Mutating a minibinder against an archaeal PadR-domain protein

The target was the transcription regulator PadR N-terminal domain-containing protein from unclassified Candidatus Bathyarchaeota.

Target sequence: MVKVPDMFIHGLERPIILWLLSHRPRHGYELILEFKRLTGRKLKPSIVYPFLHKLERNGFASGKWVEKGRRRIRYYSLTTKGEDLLRRIRKLFNKPLREVLLDMVSKRESSS

Starting minibinder sequence: MRRSRRARRRRLLAAYLRDNPNYKLLSPGEYERLLDIADEIQEANPDLDPGAVMYDAIVRLAMQ

Modelled complex:
């Protein structure tokens, strides 16, 4: 697995979380796992959970408890306001986030 | 010495932003705030690529 270098990864945490939420509702641990699958890096709980809570507090995301066996898991999904937020962010990016990720991973694969 | 480095860093971030054709969508106030946010991120992460700094800064600006 190719890892996104340290020089890029800490700028991409929040954009990637938003991008993942735009596809479907997700819980925090799922975001950590998917972030690692995409970037080769561990998304720290100290980054993901405060950001999810901030999104919810400001109305960009909504959380819902779902029963899973003996646990309750909180899933987050973007609200209409959250979808508008992502649209504004995408307009300011000069290319789709997916292409940004691929470029950063690809650049590192070619290094000797 | 520190102020010279900060001024150079801000100029680099501004140049990166000027390479983005959509930066004109920002009001002058938003533009300055974006640079302030990006400067704070870069100061906390000296080795972070300016492009990655700008991606994080854009998210933070949009949430305000």
């Amino acid at each position: 697995m190719v890892k996104v270098p340290d020089m890029f990864i800490h700028g991409l945490e929040r954009p990637i979380i938003l991008w993942l939420l735009s596809h479907r509702p997700r819980h925090g641990y799922e975001l950590i796992l998917e972030f690692k699958r995409l970037t080769g890096r561990k998304l720290k709980p100290s980054i993901v959970y405060p950001f999810l809570h901030k999104l919810e507090r400001n109305g960009f995301a909504s959380g819902k408890w779902v029963e899973k066996g003996r646990r309750r898991i909180r899933y987050y999904s973007l609200t209409t306001k959250g979808e508008d937020l992502l649209r504004r962010i995408r307009k300011l990016f000069n290319k789709p986030l997916r292409e940004v990720l691929l470029d950063m991973v690809s650049k590192r694969e070619s290094s000797s | 010495m520190r102020r010279s480095r900060r001024a150079r860093r801000r100029r680099l971030l501004a140049a990166y932003l000027r390479d983005n054709p959509n930066y004109k969508l920002l009001s002058p106030g938003e533009y300055e705030r974006l640079l302030d946010i990006a400067d704070e991120i870069q100061e906390a992460n000296p080795d972070l690529d300016p492009g990655a700094v700008m991606y994080d800064a854009i998210v933070r600006l949009a949430m305000q």

Every structure and every effect on binding described here was predicted by computation, not measured.

1. The A52R mutation put a long, charged side chain in the binder's third helix, where Ala52 had rested against target Phe8. The calculation strongly disfavored it, and the starting design remained the parent. The mutant could not be placed reliably on the target, so there were no contacts to interpret, but arginine may have been too large for this spot.

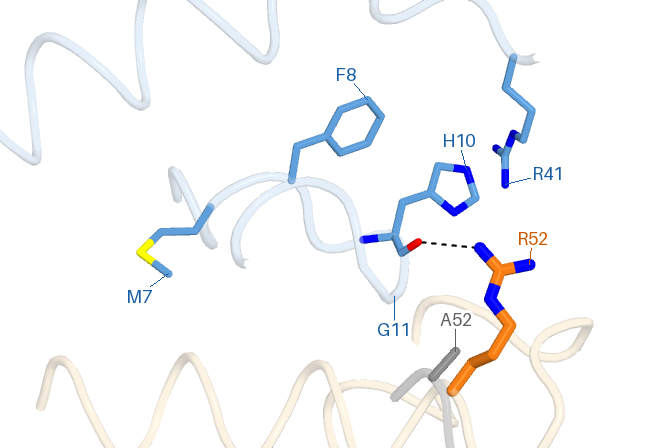
A52R near target Phe8, His10 and Gly11, with the old side chain gray, the new one orange and target residues blue. Each close-up shows one of several predicted models, with close polar atoms joined by dashes; the discussion ignores those that don't recur across predictions.

2. L25Q+Y55W changed a loop leucine that grazed target Lys91 and Leu92, and a third-helix tyrosine that lay against target Leu12, Phe93, Val100 and Met104. The pair was strongly disfavored and dropped. No dependable binding arrangement emerged, and the blame could not be assigned to either mutation.

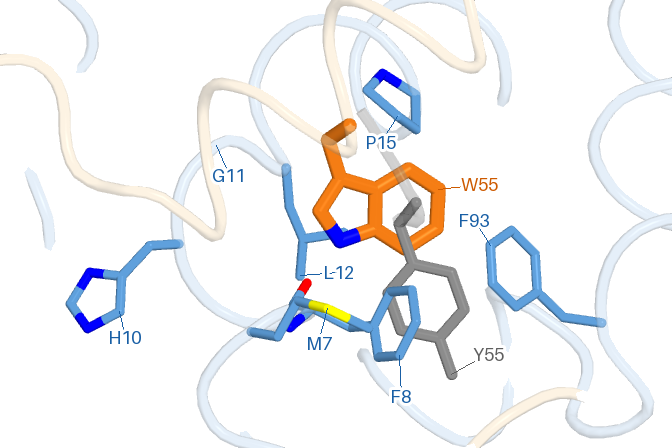
Y55W beside target Leu12, Pro15 and Phe93.

3. A62M lengthened a residue near the end of the third helix, where Ala62 touched target Ile89 and hydrogen-bonded through its backbone to target Arg88. Favored by the calculation, this mutant became the parent. Methionine lay against target Arg88, Ile89 and Leu92, suggesting that its flexible, nonpolar chain covered surface beyond alanine's reach.

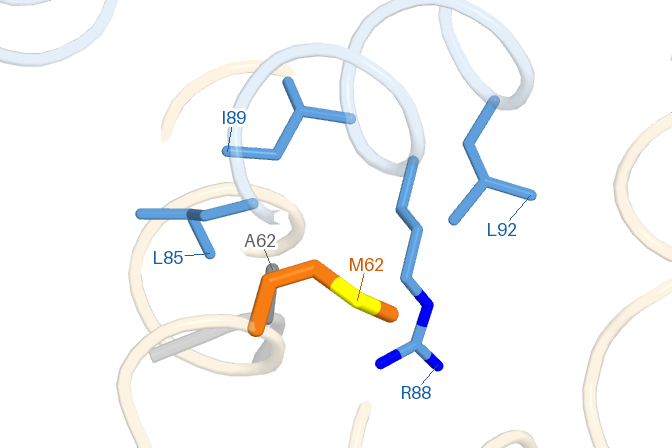
A62M among target Leu85, Arg88, Ile89 and Leu92.

4. P21V+Y55W replaced a loop proline with no lasting target contact, along with binder Tyr55, which now touched target Leu12, Phe93 and Val100 and hydrogen-bonded to the target backbone at Lys95. The calculation favored the pair, and both mutations were carried forward. Valine met target Leu92 and Phe93, while tryptophan added target Pro15, Ile89 and Leu97 to the tyrosine's packing partners. Binder Asn22 took over from binder Asn20 in hydrogen-bonding to target Leu92. Broader hydrophobic burial probably helped, though neither mutation could be credited alone.

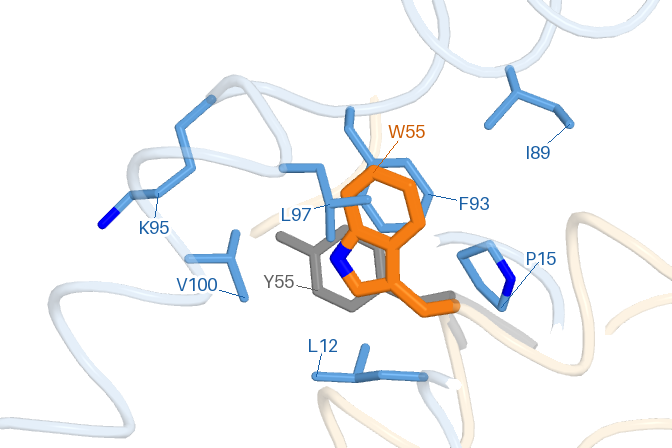
Y55W among target Leu12, Pro15, Ile89, Phe93, Leu97 and Val100.

5. L25A shortened the binder's loop leucine, which by now sat against target Lys91 and Leu92. This mutant was favored and became the new parent. Alanine kept only the Lys91 contact; meanwhile binder Trp55 reached target Leu92, binder Val59 reached target Phe51, and binder Glu30 lost its salt bridge with target Arg88. Removing bulk from the loop may have let the helix settle differently.

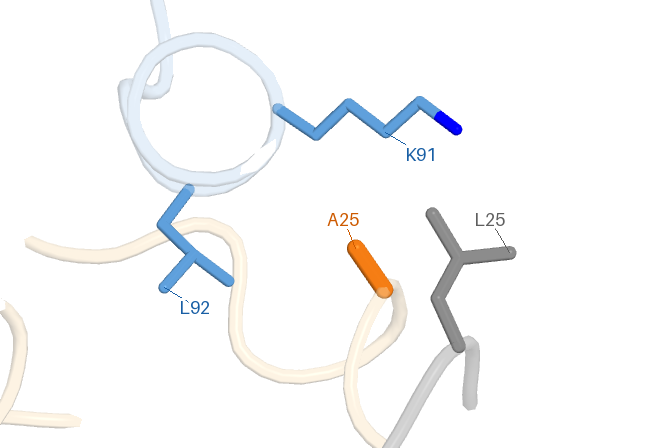
L25A next to target Lys91 and Leu92.

6. I58L moved the branch point of a third-helix side chain that touched target Leu92. The calculation disfavored the swap, so isoleucine stayed. Leucine touched the same residue, leaving the result unexplained by contacts, although the two isomers may have fitted differently.

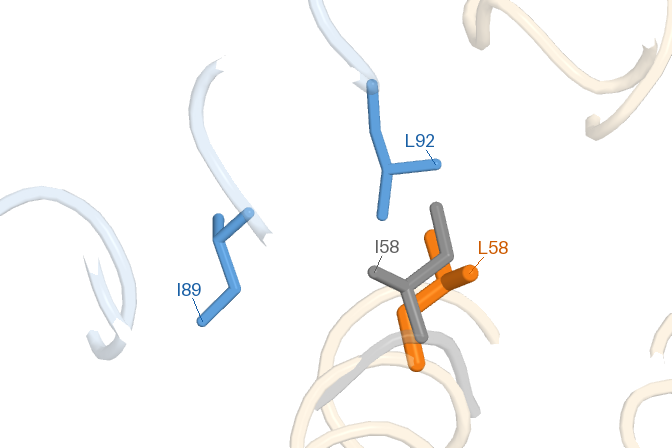
I58L beside target Ile89 and Leu92.

7. M62A restored the original alanine in place of a methionine that contacted target Arg88, Ile89 and Leu92. The calculation was essentially indifferent, and the parent kept Met62. Alanine retained the Ile89 contact and a backbone hydrogen bond to Arg88, while binder Ile58 gained contact with target Ile89, perhaps compensating. Methionine's earlier advantage apparently depended on the surrounding sequence.

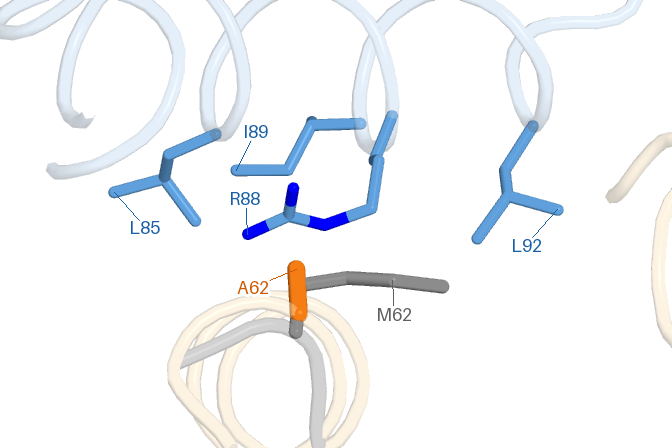
M62A near target Leu85, Arg88, Ile89 and Leu92.

8. I58L+M62A combined the preceding mutations, altering neighbors on one helix face that both touched target Leu92. Together they were strongly disfavored, more so than I58L alone, and were discarded. Binder Leu58 touched target Leu92 but did not pick up target Ile89 as isoleucine had, although binder Val59 did. Losing the methionine seemed tolerable with isoleucine nearby, but costly with leucine.

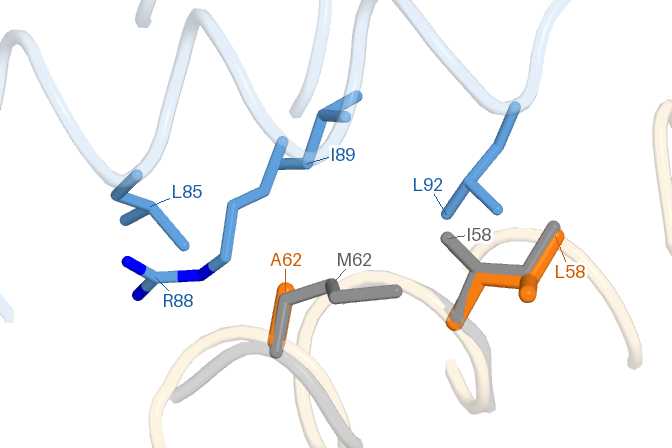
I58L+M62A facing target Leu85, Arg88, Ile89 and Leu92.

9. M54I introduced a branched side chain at a third-helix position with no persistent target contact. It was neither favored nor disfavored to any clear degree, and the parent stood. Isoleucine also stayed clear of the target, which probably explained the neutral result.

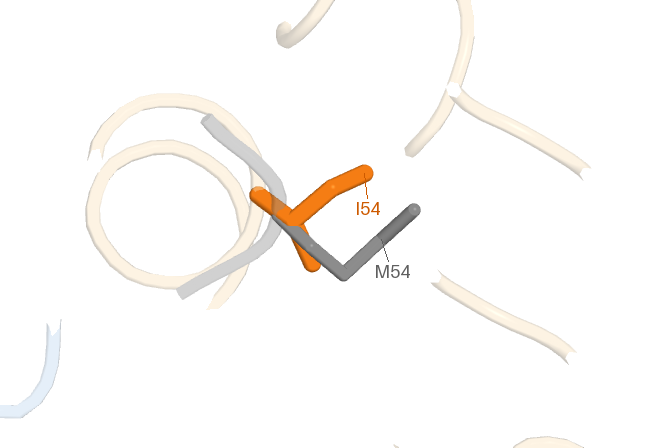
M54I, with no target residue near enough to draw.

10. N20G+D49N removed a first-helix side chain that brushed target Asn94 and neutralized a loop aspartate lying against target His10. The calculation disfavored this mutant, and it was set aside. Glycine made a backbone hydrogen bond to target Asn94, while the new asparagine only skimmed His10. Added flexibility or the weakened histidine contact could have been responsible.

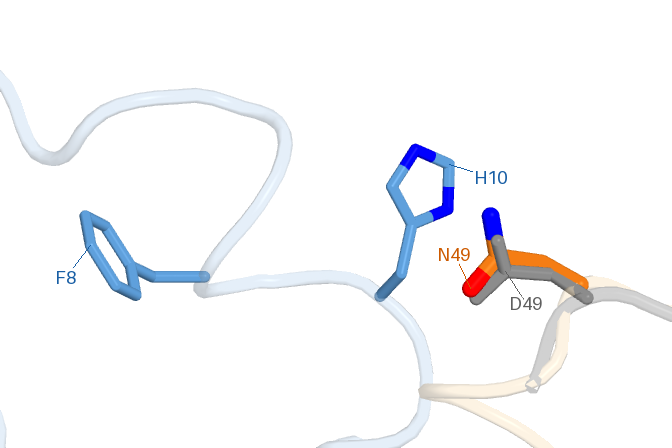
D49N near target Phe8 and His10.

11. A52L placed a larger hydrophobic residue where binder Ala52 now touched target His10. It was strongly disfavored by the calculation and not kept. Leucine reached target Leu12, Val100 and Met104, but the binder shifted and its Trp55 lost target Leu12. Taken with A52R, this suggested that the position needed a small side chain.

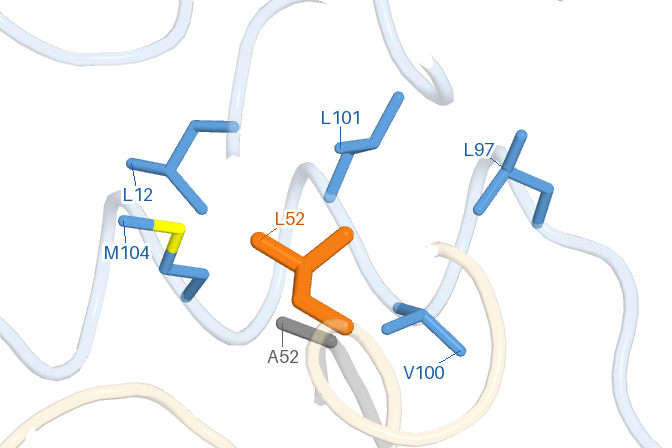
A52L near target Leu12, Val100 and Met104, with the parent overlaid on the mutant's pose.

12. L26M exchanged a loop leucine in contact with target Leu92 for an unbranched residue of similar size. The calculation strongly disfavored it, leaving the parent unchanged. Methionine still touched Leu92, so the contacts offered no explanation; its greater flexibility was one possible cost.

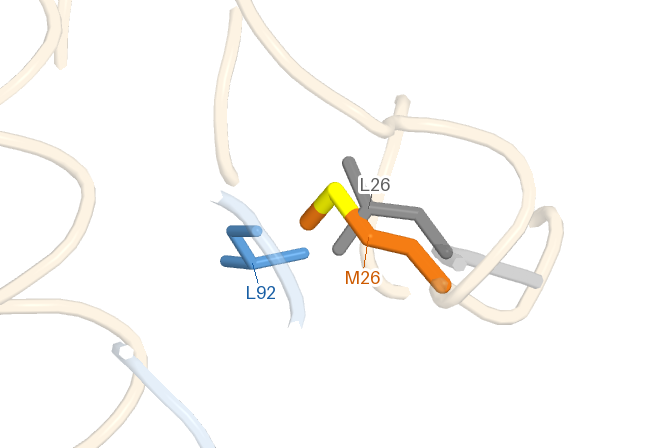
L26M beside target Leu92.

13. W55T substituted a small polar residue for the binder tryptophan that covered target Gly11, Leu12, Leu92 and Phe93. This mutant was strongly disfavored and dropped. Threonine touched target Gly11, Pro15 and Phe93 but neither leucine. The lost hydrophobic coverage probably outweighed gains elsewhere, including a salt bridge from binder Asp56 to target Arg14.

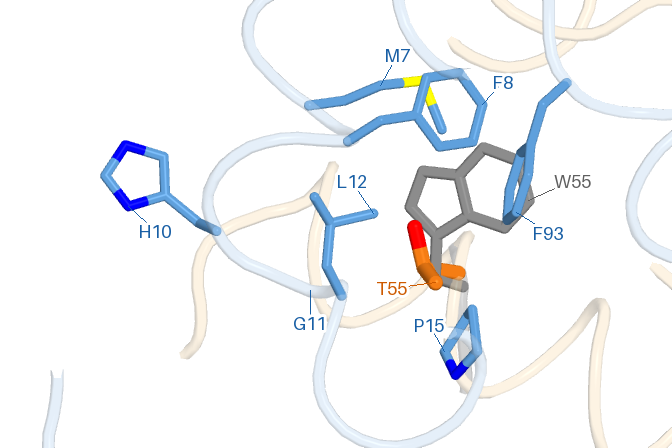
W55T near target Gly11, Leu12, Pro15 and Phe93.

14. W55N put an amide in place of the same tryptophan, against target Gly11, Leu12, Leu92 and Phe93. The calculation disfavored it, though less severely than threonine, and Trp55 stayed. Asparagine lost Leu92, kept the other partners and hydrogen-bonded to the backbone of target His10, which may have partly offset the missing ring.

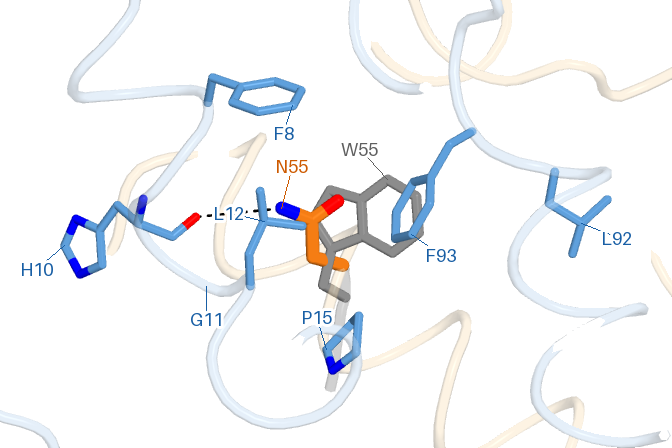
W55N near target His10, Gly11, Leu12, Leu92 and Phe93.

15. G51N+W55Y added a side chain to a third-helix glycine that lightly touched target His10 and Gly11, and returned the tryptophan spanning target Gly11, Leu12, Leu92 and Phe93 to tyrosine. Strongly disfavored by the calculation, the pair was not adopted. Asparagine hydrogen-bonded to the backbone of target Met7, tyrosine missed target Leu92, and binder Met62 lost its backbone hydrogen bond to target Arg88. Crowding at binder position 51, the smaller ring or both may have been at fault.

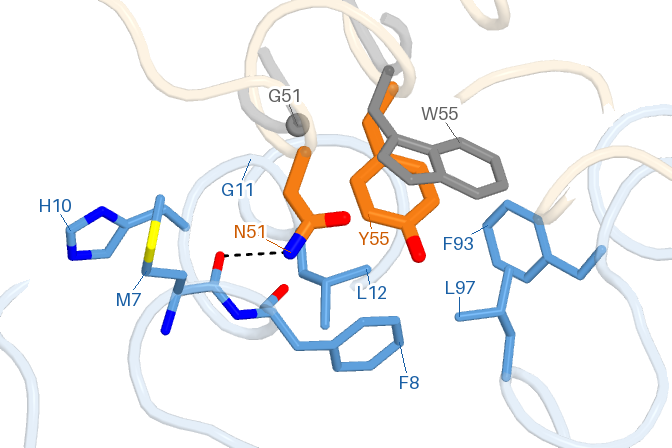
G51N+W55Y near target Met7, His10, Gly11, Leu12 and Phe93.

16. N22F replaced a loop asparagine that touched target Leu92 and formed hydrogen bonds with target Lys91, Leu92 and Asn94. The calculation strongly disfavored the mutation, and the parent was retained. Phenylalanine leaned on target Leu92 and Phe93 but made none of those bonds, even through its backbone, suggesting that the ring disturbed the loop's alignment.

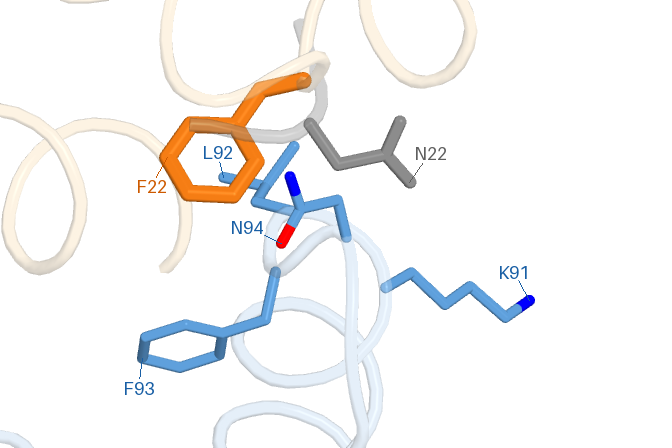
N22F beside target Lys91, Leu92, Phe93 and Asn94.

The best design overall was mutant 5, carrying P21V+L25A+Y55W+A62M. The calculation strongly favored it over the starting design and modelled its interface with confidence.

Final sequence: MRRSRRARRRRLLAAYLRDNVNYKALSPGEYERLLDIADEIQEANPDLDPGAVMWDAIVRLMMQ

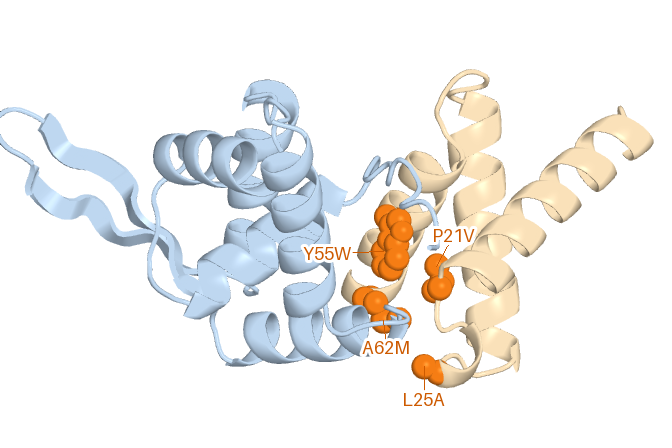
The whole final complex, with the target pale blue, the binder pale orange and the mutated side chains as orange spheres.

For this target, the predictions favored a hydrophobic helix face paired with a hydrogen-bonded loop, both converging on target Leu92. On the binder's helix they preferred a large aromatic residue, tryptophan, at position 55 against target Leu12, Leu92 and Phe93, with isoleucine at 58 and a small alanine at 52. Position 62 accepted methionine or alanine in the final background, provided Ile58 remained. Binder Val59 and Met63 extended the interface toward target Phe51 and Phe60, but were never varied.

In the binder's loop, the predictions favored Asn22 for bonding to the target backbone, alanine at 25 and leucine at 26; Val21 was favored as part of a pair. They argued against bulk at 52, small polar residues at 55 and phenylalanine at 22, and against assuming that conservative swaps at 26 or 58 would be harmless.